# Designing a minibinder against an Actinomycetes DUF7674 domain-containing protein

Target sequence: MQLVSDLVTRIPEFRRTYETHVFHQGGVLPHVFFWDVVQDTVRSFLGEAPDAADWRRTLDFLEEQSARGVLGIDEVIVTSFLGDLPSPQEPGHAIVEQLGPVMAAKFVRIRPLG

Starting binder sequence: SLEVLERLIAELDLTPEQRREIMAFLEKGRAHLQERLEAEPSDEAKRELFAEWVVRQRERIEAMAAR

Modelled complex:
Amino acid sequence: MQLVSDLVTRIPEFRRTYETHVFHQGGVLPHVFFWDVVQDTVRSFLGEAPDAADWRRTLDFLEEQSARGVLGIDEVIVTSFLGDLPSPQEPGHAIVEQLGPVMAAKFVRIRPLG
Amino acid sequence: SLEVLERLIAELDLTPEQRREIMAFLEKGRAHLQERLEAEPSDEAKRELFAEWVVRQRERIEAMAAR
């Protein structure tokens, strides 16, 4: 799957996370890697990780990939990014309001109560 | 605890590759969940977060198994 490699190429700030992931897992496991992608994105949104990838760039990249409608890519984005965004009572839930139209529609479908 | 998810994984007819990925997914997810739970101020909020989290991970595990 090229989703993870394309992410790291587009957004070099994910390279260290990627290298650590490959070291620990012996390869790329996208659903596992995306635990870190979500965490870094939310931390960036809250202003808590100045060296992490900028959340706006990450959301833009994922919106572009989600709009392509490729089944395997979309599965990872829906289940392992959108599904793990903060709950309404958690810090950073407001990032949901920043999703592009494609991801916003999918988010409402899988998490209708926010 | 995560017994519901562990029981689900045991009952699924997973390939060795699927089992490895799902187990790594759950192990890393547990660490992230622990951080999120520690940030919640009340026991009620922790229980609600945990319950919602478990439901979402069941869906993700089932999706990984179905591919």
């Amino acid at each position: 799957m090229q989703l993870v490699s394309d992410l790291v190429t587009r957004i070099p700030e994910f390279r260290r996370t990627y290298e650590t992931h490959v070291f620990h897992q012996g390869g790329v496991l996208p659903h596992v890697f995306f635990w870190d992608v979500v965490q870094d994105t939310v931390r960036s949104f809250l202003g808590e990780a100045p060296d992490a990838a900028d959340w706006r760039r990450t959301l833009d990249f994922l919106e572009e990939q989600s709009a392509r409608g490729v089944l395997g890519i979309d599965e990872v984005i829906v289940t392992s990014f959108l599904g793990d965004l903060p709950s309404p009572q958690e810090p950073g839930h407001a990032i949901v309001e920043q999703l592009g139209p494609v991801m916003a529609a999918k988010f409402v479908r899988i998490r209708p109560l926010g | 605890s995560l017994e519901v998810l562990e029981r689900l994984i045991a009952e699924l007819d997973l390939t060795p590759e699927q089992r490895r990925e799902i187990m790594a997914f759950l192990e890393k997810g547990r660490a992230h969940l622990q951080e999120r739970l520690e940030a919640e101020p009340s026991d009620e909020a922790k229980r609600e977060l945990f319950a919602e989290w478990v439901v979402r991970q069941r869906e993700r595990i089932e999706a990984m198994a179905a591919r």

All structures and binding outcomes described here come from computation, and none is an experimental measurement.

## 1. R36→K and R60→T

The first candidate carries R36→K and R60→T, and its predicted affinity is far lower than that of the parent sequence, the best design so far. Binder R36 originally forms a salt bridge with target E90, while R60 bridges to target D84 and hydrogen-bonds to T79 and S80. Lysine keeps the charge with less reach, and threonine gives up both. No reliable bound structure emerges to separate their effects.

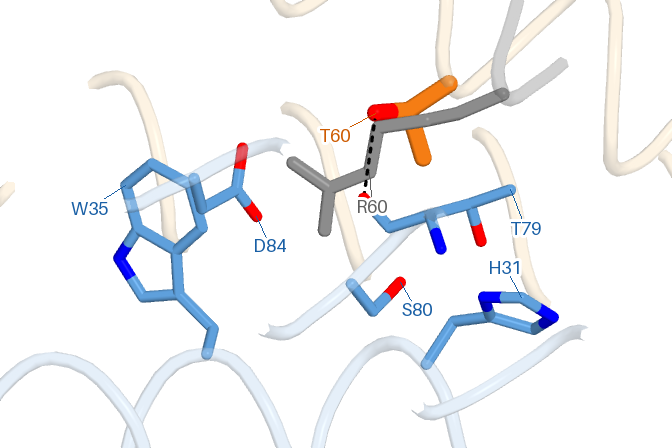
R60→T near target H31, T79, S80 and D84, with the old side chain gray, the new one orange and target residues blue. Dashes in these pictures mark polar contacts in a single prediction; the text counts only contacts that most of the models share.

## 2. E35→R and M64→F

With E35→R and M64→F, the modelled interaction gets much weaker. Binder E35 has no lasting target contact, whereas M64, in helix 3, rests against target H31. A rigid ring may fit there less easily than flexible methionine, but the candidate's placement is uncertain and the charge reversal could also matter.

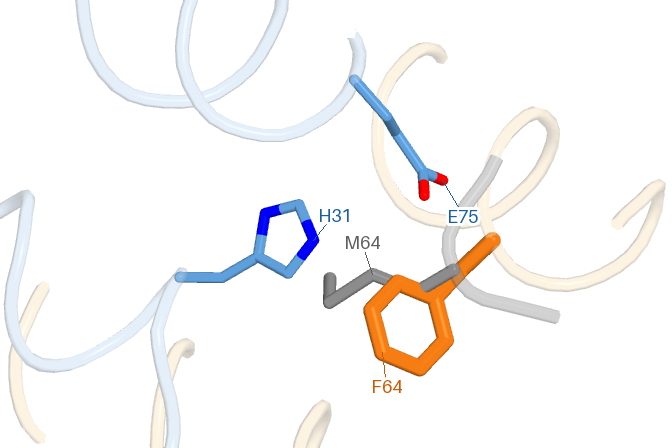
M64→F beside target H31 and E75.

## 3. R20→K, G29→K and R67→Q

Combining R20→K, G29→K and R67→Q gives a predicted gain, and this candidate becomes the parent sequence. Binder K20 keeps the hydrogen bond to the backbone of target Q25 and adds contact with target L29. Where glycine offered no side chain, K29 in helix 2 lies against target W35 and pairs with D84. Lysine suits such a site, with a hydrocarbon stem for the ring and a charged tip for the acid.

At the binder's C-terminus, R67 only grazed target E75, but Q67 packs against it and hydrogen-bonds to target H31 and T79. The binder also shifts, so no single mutation can take the credit.

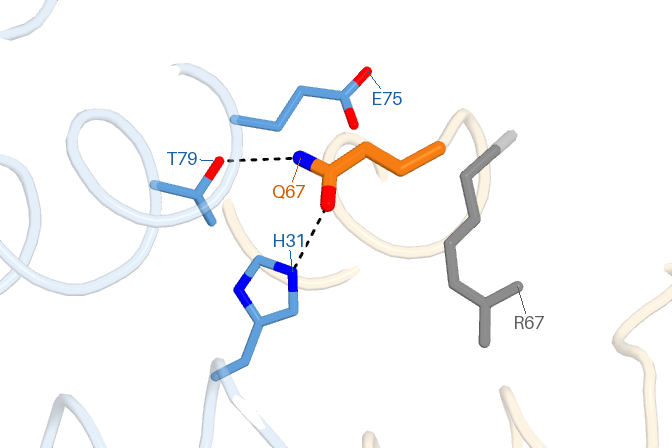
R67→Q among target H31, E75 and T79.

## 4. R36→V and Q67→H

The predicted effect of R36→V with Q67→H is negative. Short, uncharged V36 hardly reaches target E90, and the salt bridge disappears. H67 still touches target E75 but lacks glutamine's hydrogen bonds to H31 and T79. Either loss of polar pairing could account for the decline.

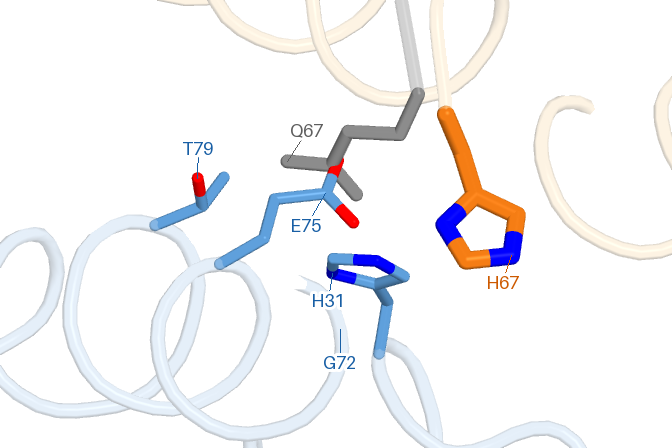
Q67→H with target H31, G72, E75 and T79.

## 5. E21→F and R60→F

A large predicted loss follows E21→F and R60→F. In the parent sequence, binder E21 lies against target L29 and H31 and hydrogen-bonds to the H31 backbone, while R60 pairs with target D84. Phenylalanine can make neither polar interaction, although without a dependable model of the complex this explanation is tentative.

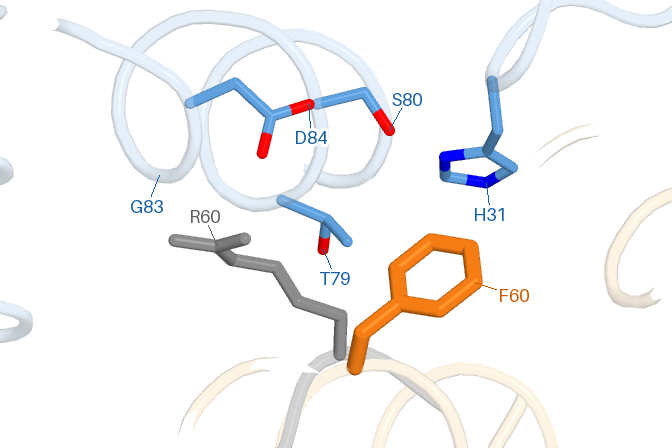
R60→F laid onto the parent sequence's pose, near target H31, T79, S80, G83 and D84.

## 6. F25→L and E52→R

The candidate with F25→L and E52→R scores above the parent sequence in predicted affinity and replaces it. Binder F25 only brushed target H31, V32 and D84, whereas the smaller leucine settles against V32 and W35, suggesting that shape matters more than bulk here. In helix 3, E52 had no steady partner, but R52 reaches target Q89 and hydrogen-bonds to it. Both changes may help, and the gain comes despite binder K20 losing its bond to target Q25.

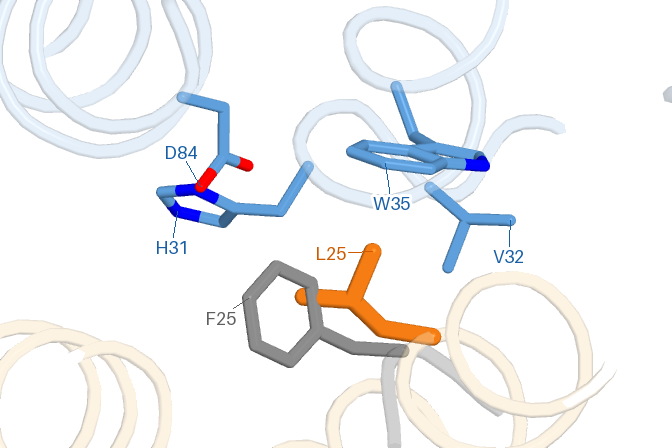
F25→L near target H31, V32, W35 and D84.

## 7. A63→E and Q67→A

Predicted affinity is much lower with A63→E and Q67→A, and the binder has no well-defined placement. Alanine cannot supply Q67's hydrogen bonds to target H31, T79 and the E75 backbone. Glutamate also puts size and charge where binder A63 lightly touched target T79, so either mutation could be costly.

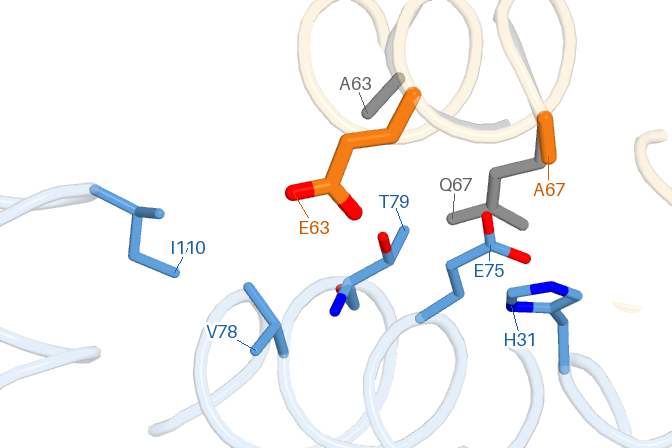
A63→E and Q67→A laid onto the parent sequence's pose, near target H31, E75, V78, T79 and I110.

## 8. E17→G and R60→I

E17→G and R60→I have a positive predicted effect, and both are carried forward in the new parent sequence. Binder position 17 makes no steady target contact before or after. R60 had a salt bridge to target D84 and a hydrogen bond to the G83 backbone, while I60 merely skims T79, G83 and D84. The contacts do not explain the gain, but they show that this salt bridge is dispensable in this design.

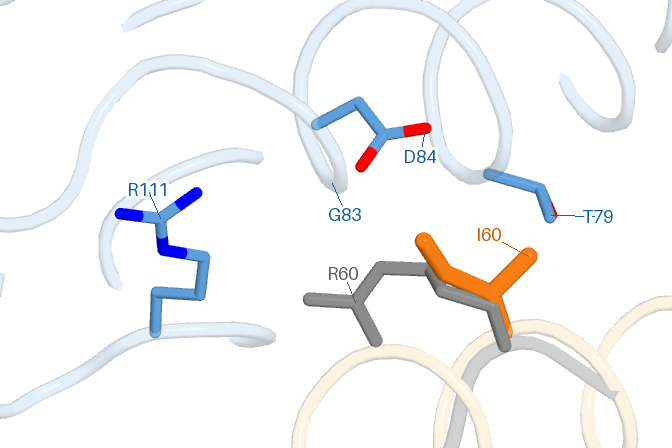
R60→I beside target T79, G83, D84 and R111.

## 9. R56→Q and A63→G

The modelled interaction gets far weaker with R56→Q and A63→G. Binder R56 hydrogen-bonds to target S87 and pairs with E90, despite the nearby positive charge of R111. Q56 trades these for a bond to the target's G83 backbone. Glycine at 63 loses most of alanine's contact with target T79 and may also destabilize helix 3.

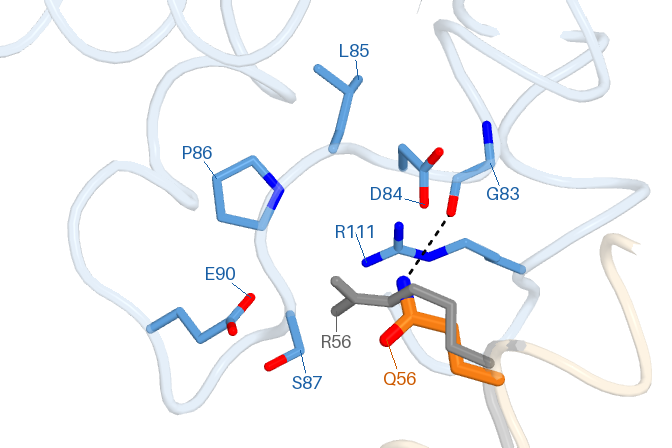
R56→Q with target G83, D84, S87, E90 and R111.

## 10. E21→K and R52→D

Reversing two charges through E21→K and R52→D brings a large predicted loss. Lysine cannot accept a backbone hydrogen bond as binder E21 can at target H31. Aspartate is probably too short to replace R52 at target Q89, and may be repelled by neighboring E90. These remain inferences, since the bound arrangement is unresolved.

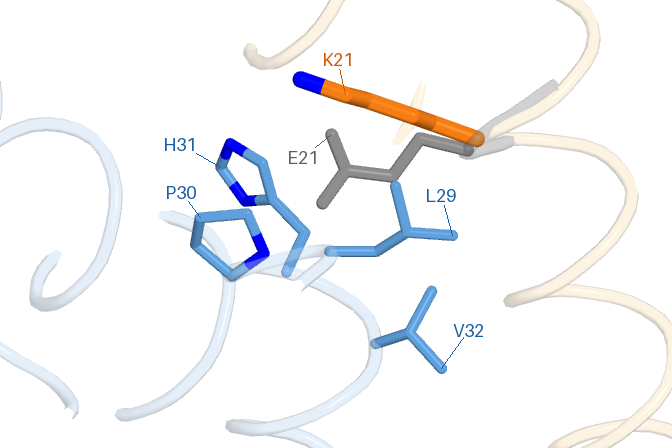
E21→K laid onto the parent sequence's pose, beside target L29, P30, H31 and V32.

## 11. E21→R and R52→L

Pairing E21→R with R52→L also leaves predicted affinity far lower, with no trustworthy bound structure. Leucine has no polar group for target Q89. Arginine at binder position 21, like phenylalanine and lysine, lacks an acceptor for the target's H31 backbone. That shared deficit suggests a role for glutamate, although each replacement comes with a second mutation.

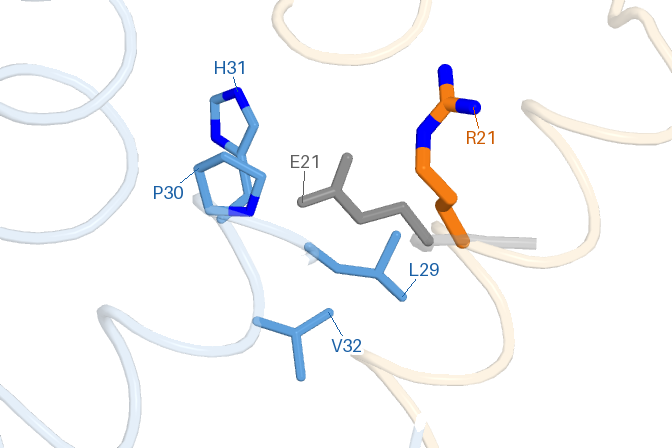
E21→R beside target L29, P30, H31 and V32.

## 12. K29→I and A63→R

For K29→I with A63→R, the predicted effect is strongly negative. Binder I29 retains contact with target W35 but cannot pair with D84. R63 finds no stable partner where alanine fitted against target T79. The binder shifts, and its R36 no longer lies against target E90, so the disturbance extends beyond the mutated sites.

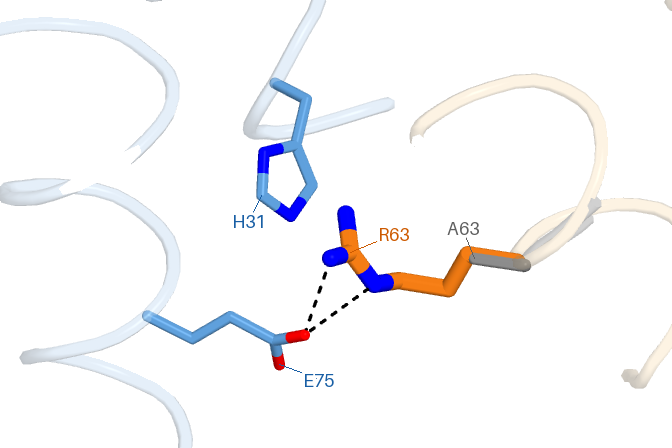
A63→R near target H31 and E75, with the old binder laid onto the new pose.

## 13. L25→Y and M64→F

A candidate bearing L25→Y and M64→F scores far below the parent sequence in predicted affinity. Rings replace the binder's leucine against target V32 and W35 and its methionine against target H31. Crowding is plausible and would agree with the earlier phenylalanines at both positions, but the complex is too uncertain to show it.

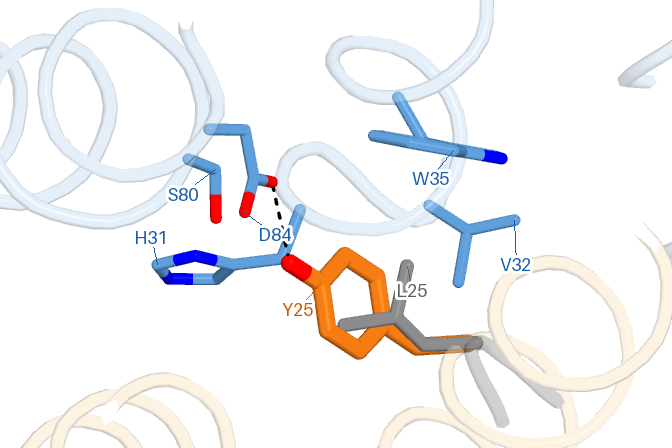
L25→Y near target H31, V32, W35, S80 and D84.

## 14. A24→S, R36→Y and Q67→E

Together, A24→S, R36→Y and Q67→E make the modelled interaction much weaker, leaving no convincing placement. Binder A24 has only glancing contact with target Q25, L29 and V32. The other mutations offer likelier explanations: tyrosine removes the charge that pairs with target E90, and glutamate brings a negative charge toward target E75.

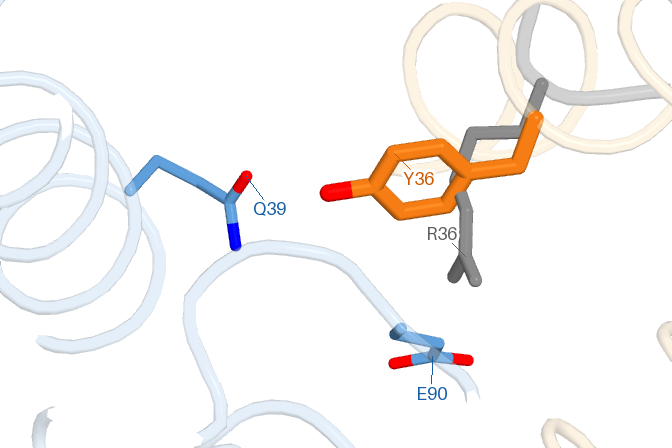
R36→Y laid onto the parent sequence's pose, near target Q39 and E90.

## 15. K29→R and R56→E

K29→R and R56→E produce a steep predicted loss. Binder R29 preserves the contacts with target W35 and D84 and adds a bond to the T79 backbone. E56, however, abandons target S87 and E90 and gains no steady partner, making it the likelier cause. Other contacts rearrange too, including the loss of binder Q67's bond to target H31.

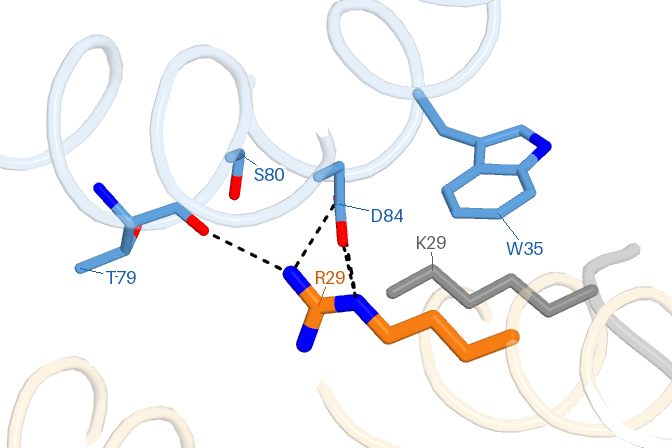
K29→R with target W35, T79, S80 and D84.

## 16. K29→L, H32→S and Q67→R

Predicted affinity is far lower after K29→L, H32→S and Q67→R. Binder K29 and H32 both lie against target W35. Leucine forfeits the salt bridge to target D84, and serine offers the tryptophan less surface. Position 67 reverts to arginine, which earlier lacked glutamine's hydrogen bonds. The candidate gives no reliable structure in which to check these effects.

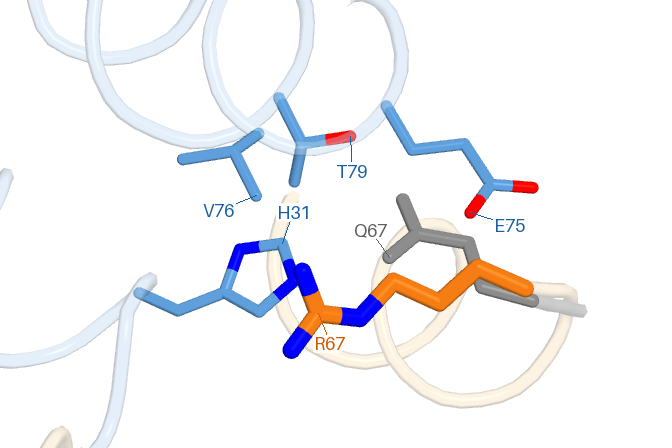
Q67→R laid onto the parent sequence's pose, near target H31, E75, V76 and T79.

## 17. K29→N, H32→S and L49→Y

The combination of K29→N, H32→S and L49→Y has a large negative predicted effect. Binder N29 hydrogen-bonds to target W35, S32 still touches that ring, and Y49 bonds to target E90, which leucine scarcely reached. These contacts apparently cannot offset what is lost, including the salt bridge to target D84 and binder R56's bond to target S87.

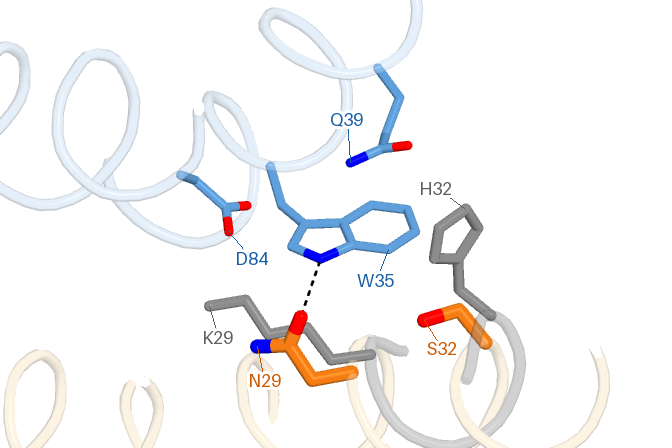
K29→N and H32→S near target W35, Q39 and D84.

## 18. R56→M and I60→L

With R56→M and I60→L, the modelled interaction again gets much weaker. Binder M56 rests against target R111 without charge repulsion, and L60 sits closer to target T79 and G83 than isoleucine did. Yet methionine, like glutamine and glutamate before it, loses the bonds to target S87 and E90. These seem to matter more than relief from the nearby like charge.

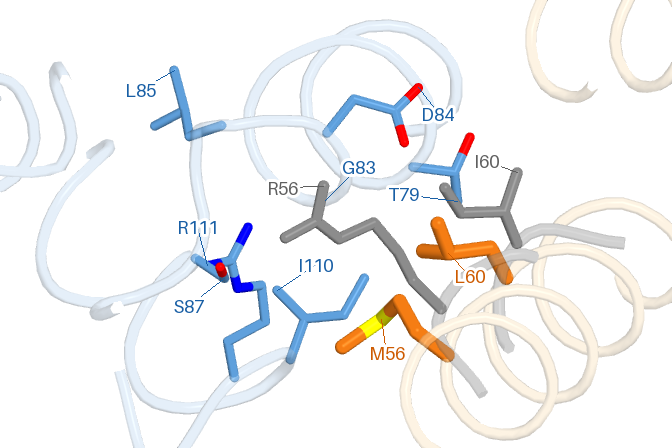
R56→M and I60→L near target T79, G83, S87 and R111.

## 19. K29→H and I60→R

K29→H with I60→R results in a large predicted loss. Binder H29 touches target W35 and hydrogen-bonds to D84, while the restored R60 takes over the salt bridge. Elsewhere, binder L25 leaves target W35, R52 no longer lies against target Q89, and R56 loses its bond to target S87. Pairing D84 from a different position may therefore not preserve the wider fit.

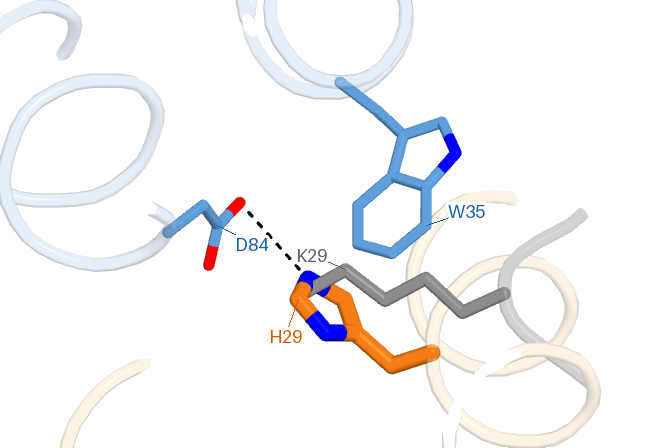
K29→H beside target W35 and D84.

## The resulting design

Candidate 8 is the best overall, with a confidently modelled interface and far higher predicted affinity than the starting binder. It carries E17→G, R20→K, F25→L, G29→K, E52→R, R60→I and R67→Q.

Final binder sequence: SLEVLERLIAELDLTPGQRKEIMALLEKKRAHLQERLEAEPSDEAKRELFARWVVRQREIIEAMAAQ

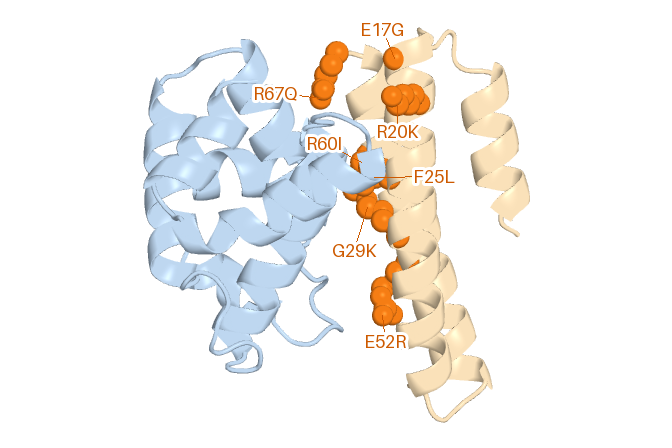
The final complex, with the target pale blue, the binder pale orange and side chains that differ from the start as orange spheres.

## What this target wants from a binder

Because mutations are tested in groups, these preferences are inferences. On binder helix 2, the predictions favor surrounding target W35 with a compact hydrophobic L25, the ring of H32 and the stems of K28 and K29, whose charges pair with target D36 and D84. Binder E21 supplies an acceptor for the target's H31 backbone.

Along the target's S87–E90 loop, they favor long, positive hydrogen-bond donors: binder R36 and R56 for E90, and R52 for Q89. Near target H31, E75 and T79, they favor a small A63, a flexible M64 and a neutral, polar Q67. Isoleucine serves at binder position 60 despite making little contact.

The predictions argue against rings at binder positions 25 and 64, large or charged residues at 63, and replacing E21, R36, R56 or Q67. They also disfavor giving up the positive charge at 29, even when the replacement makes new contacts of its own.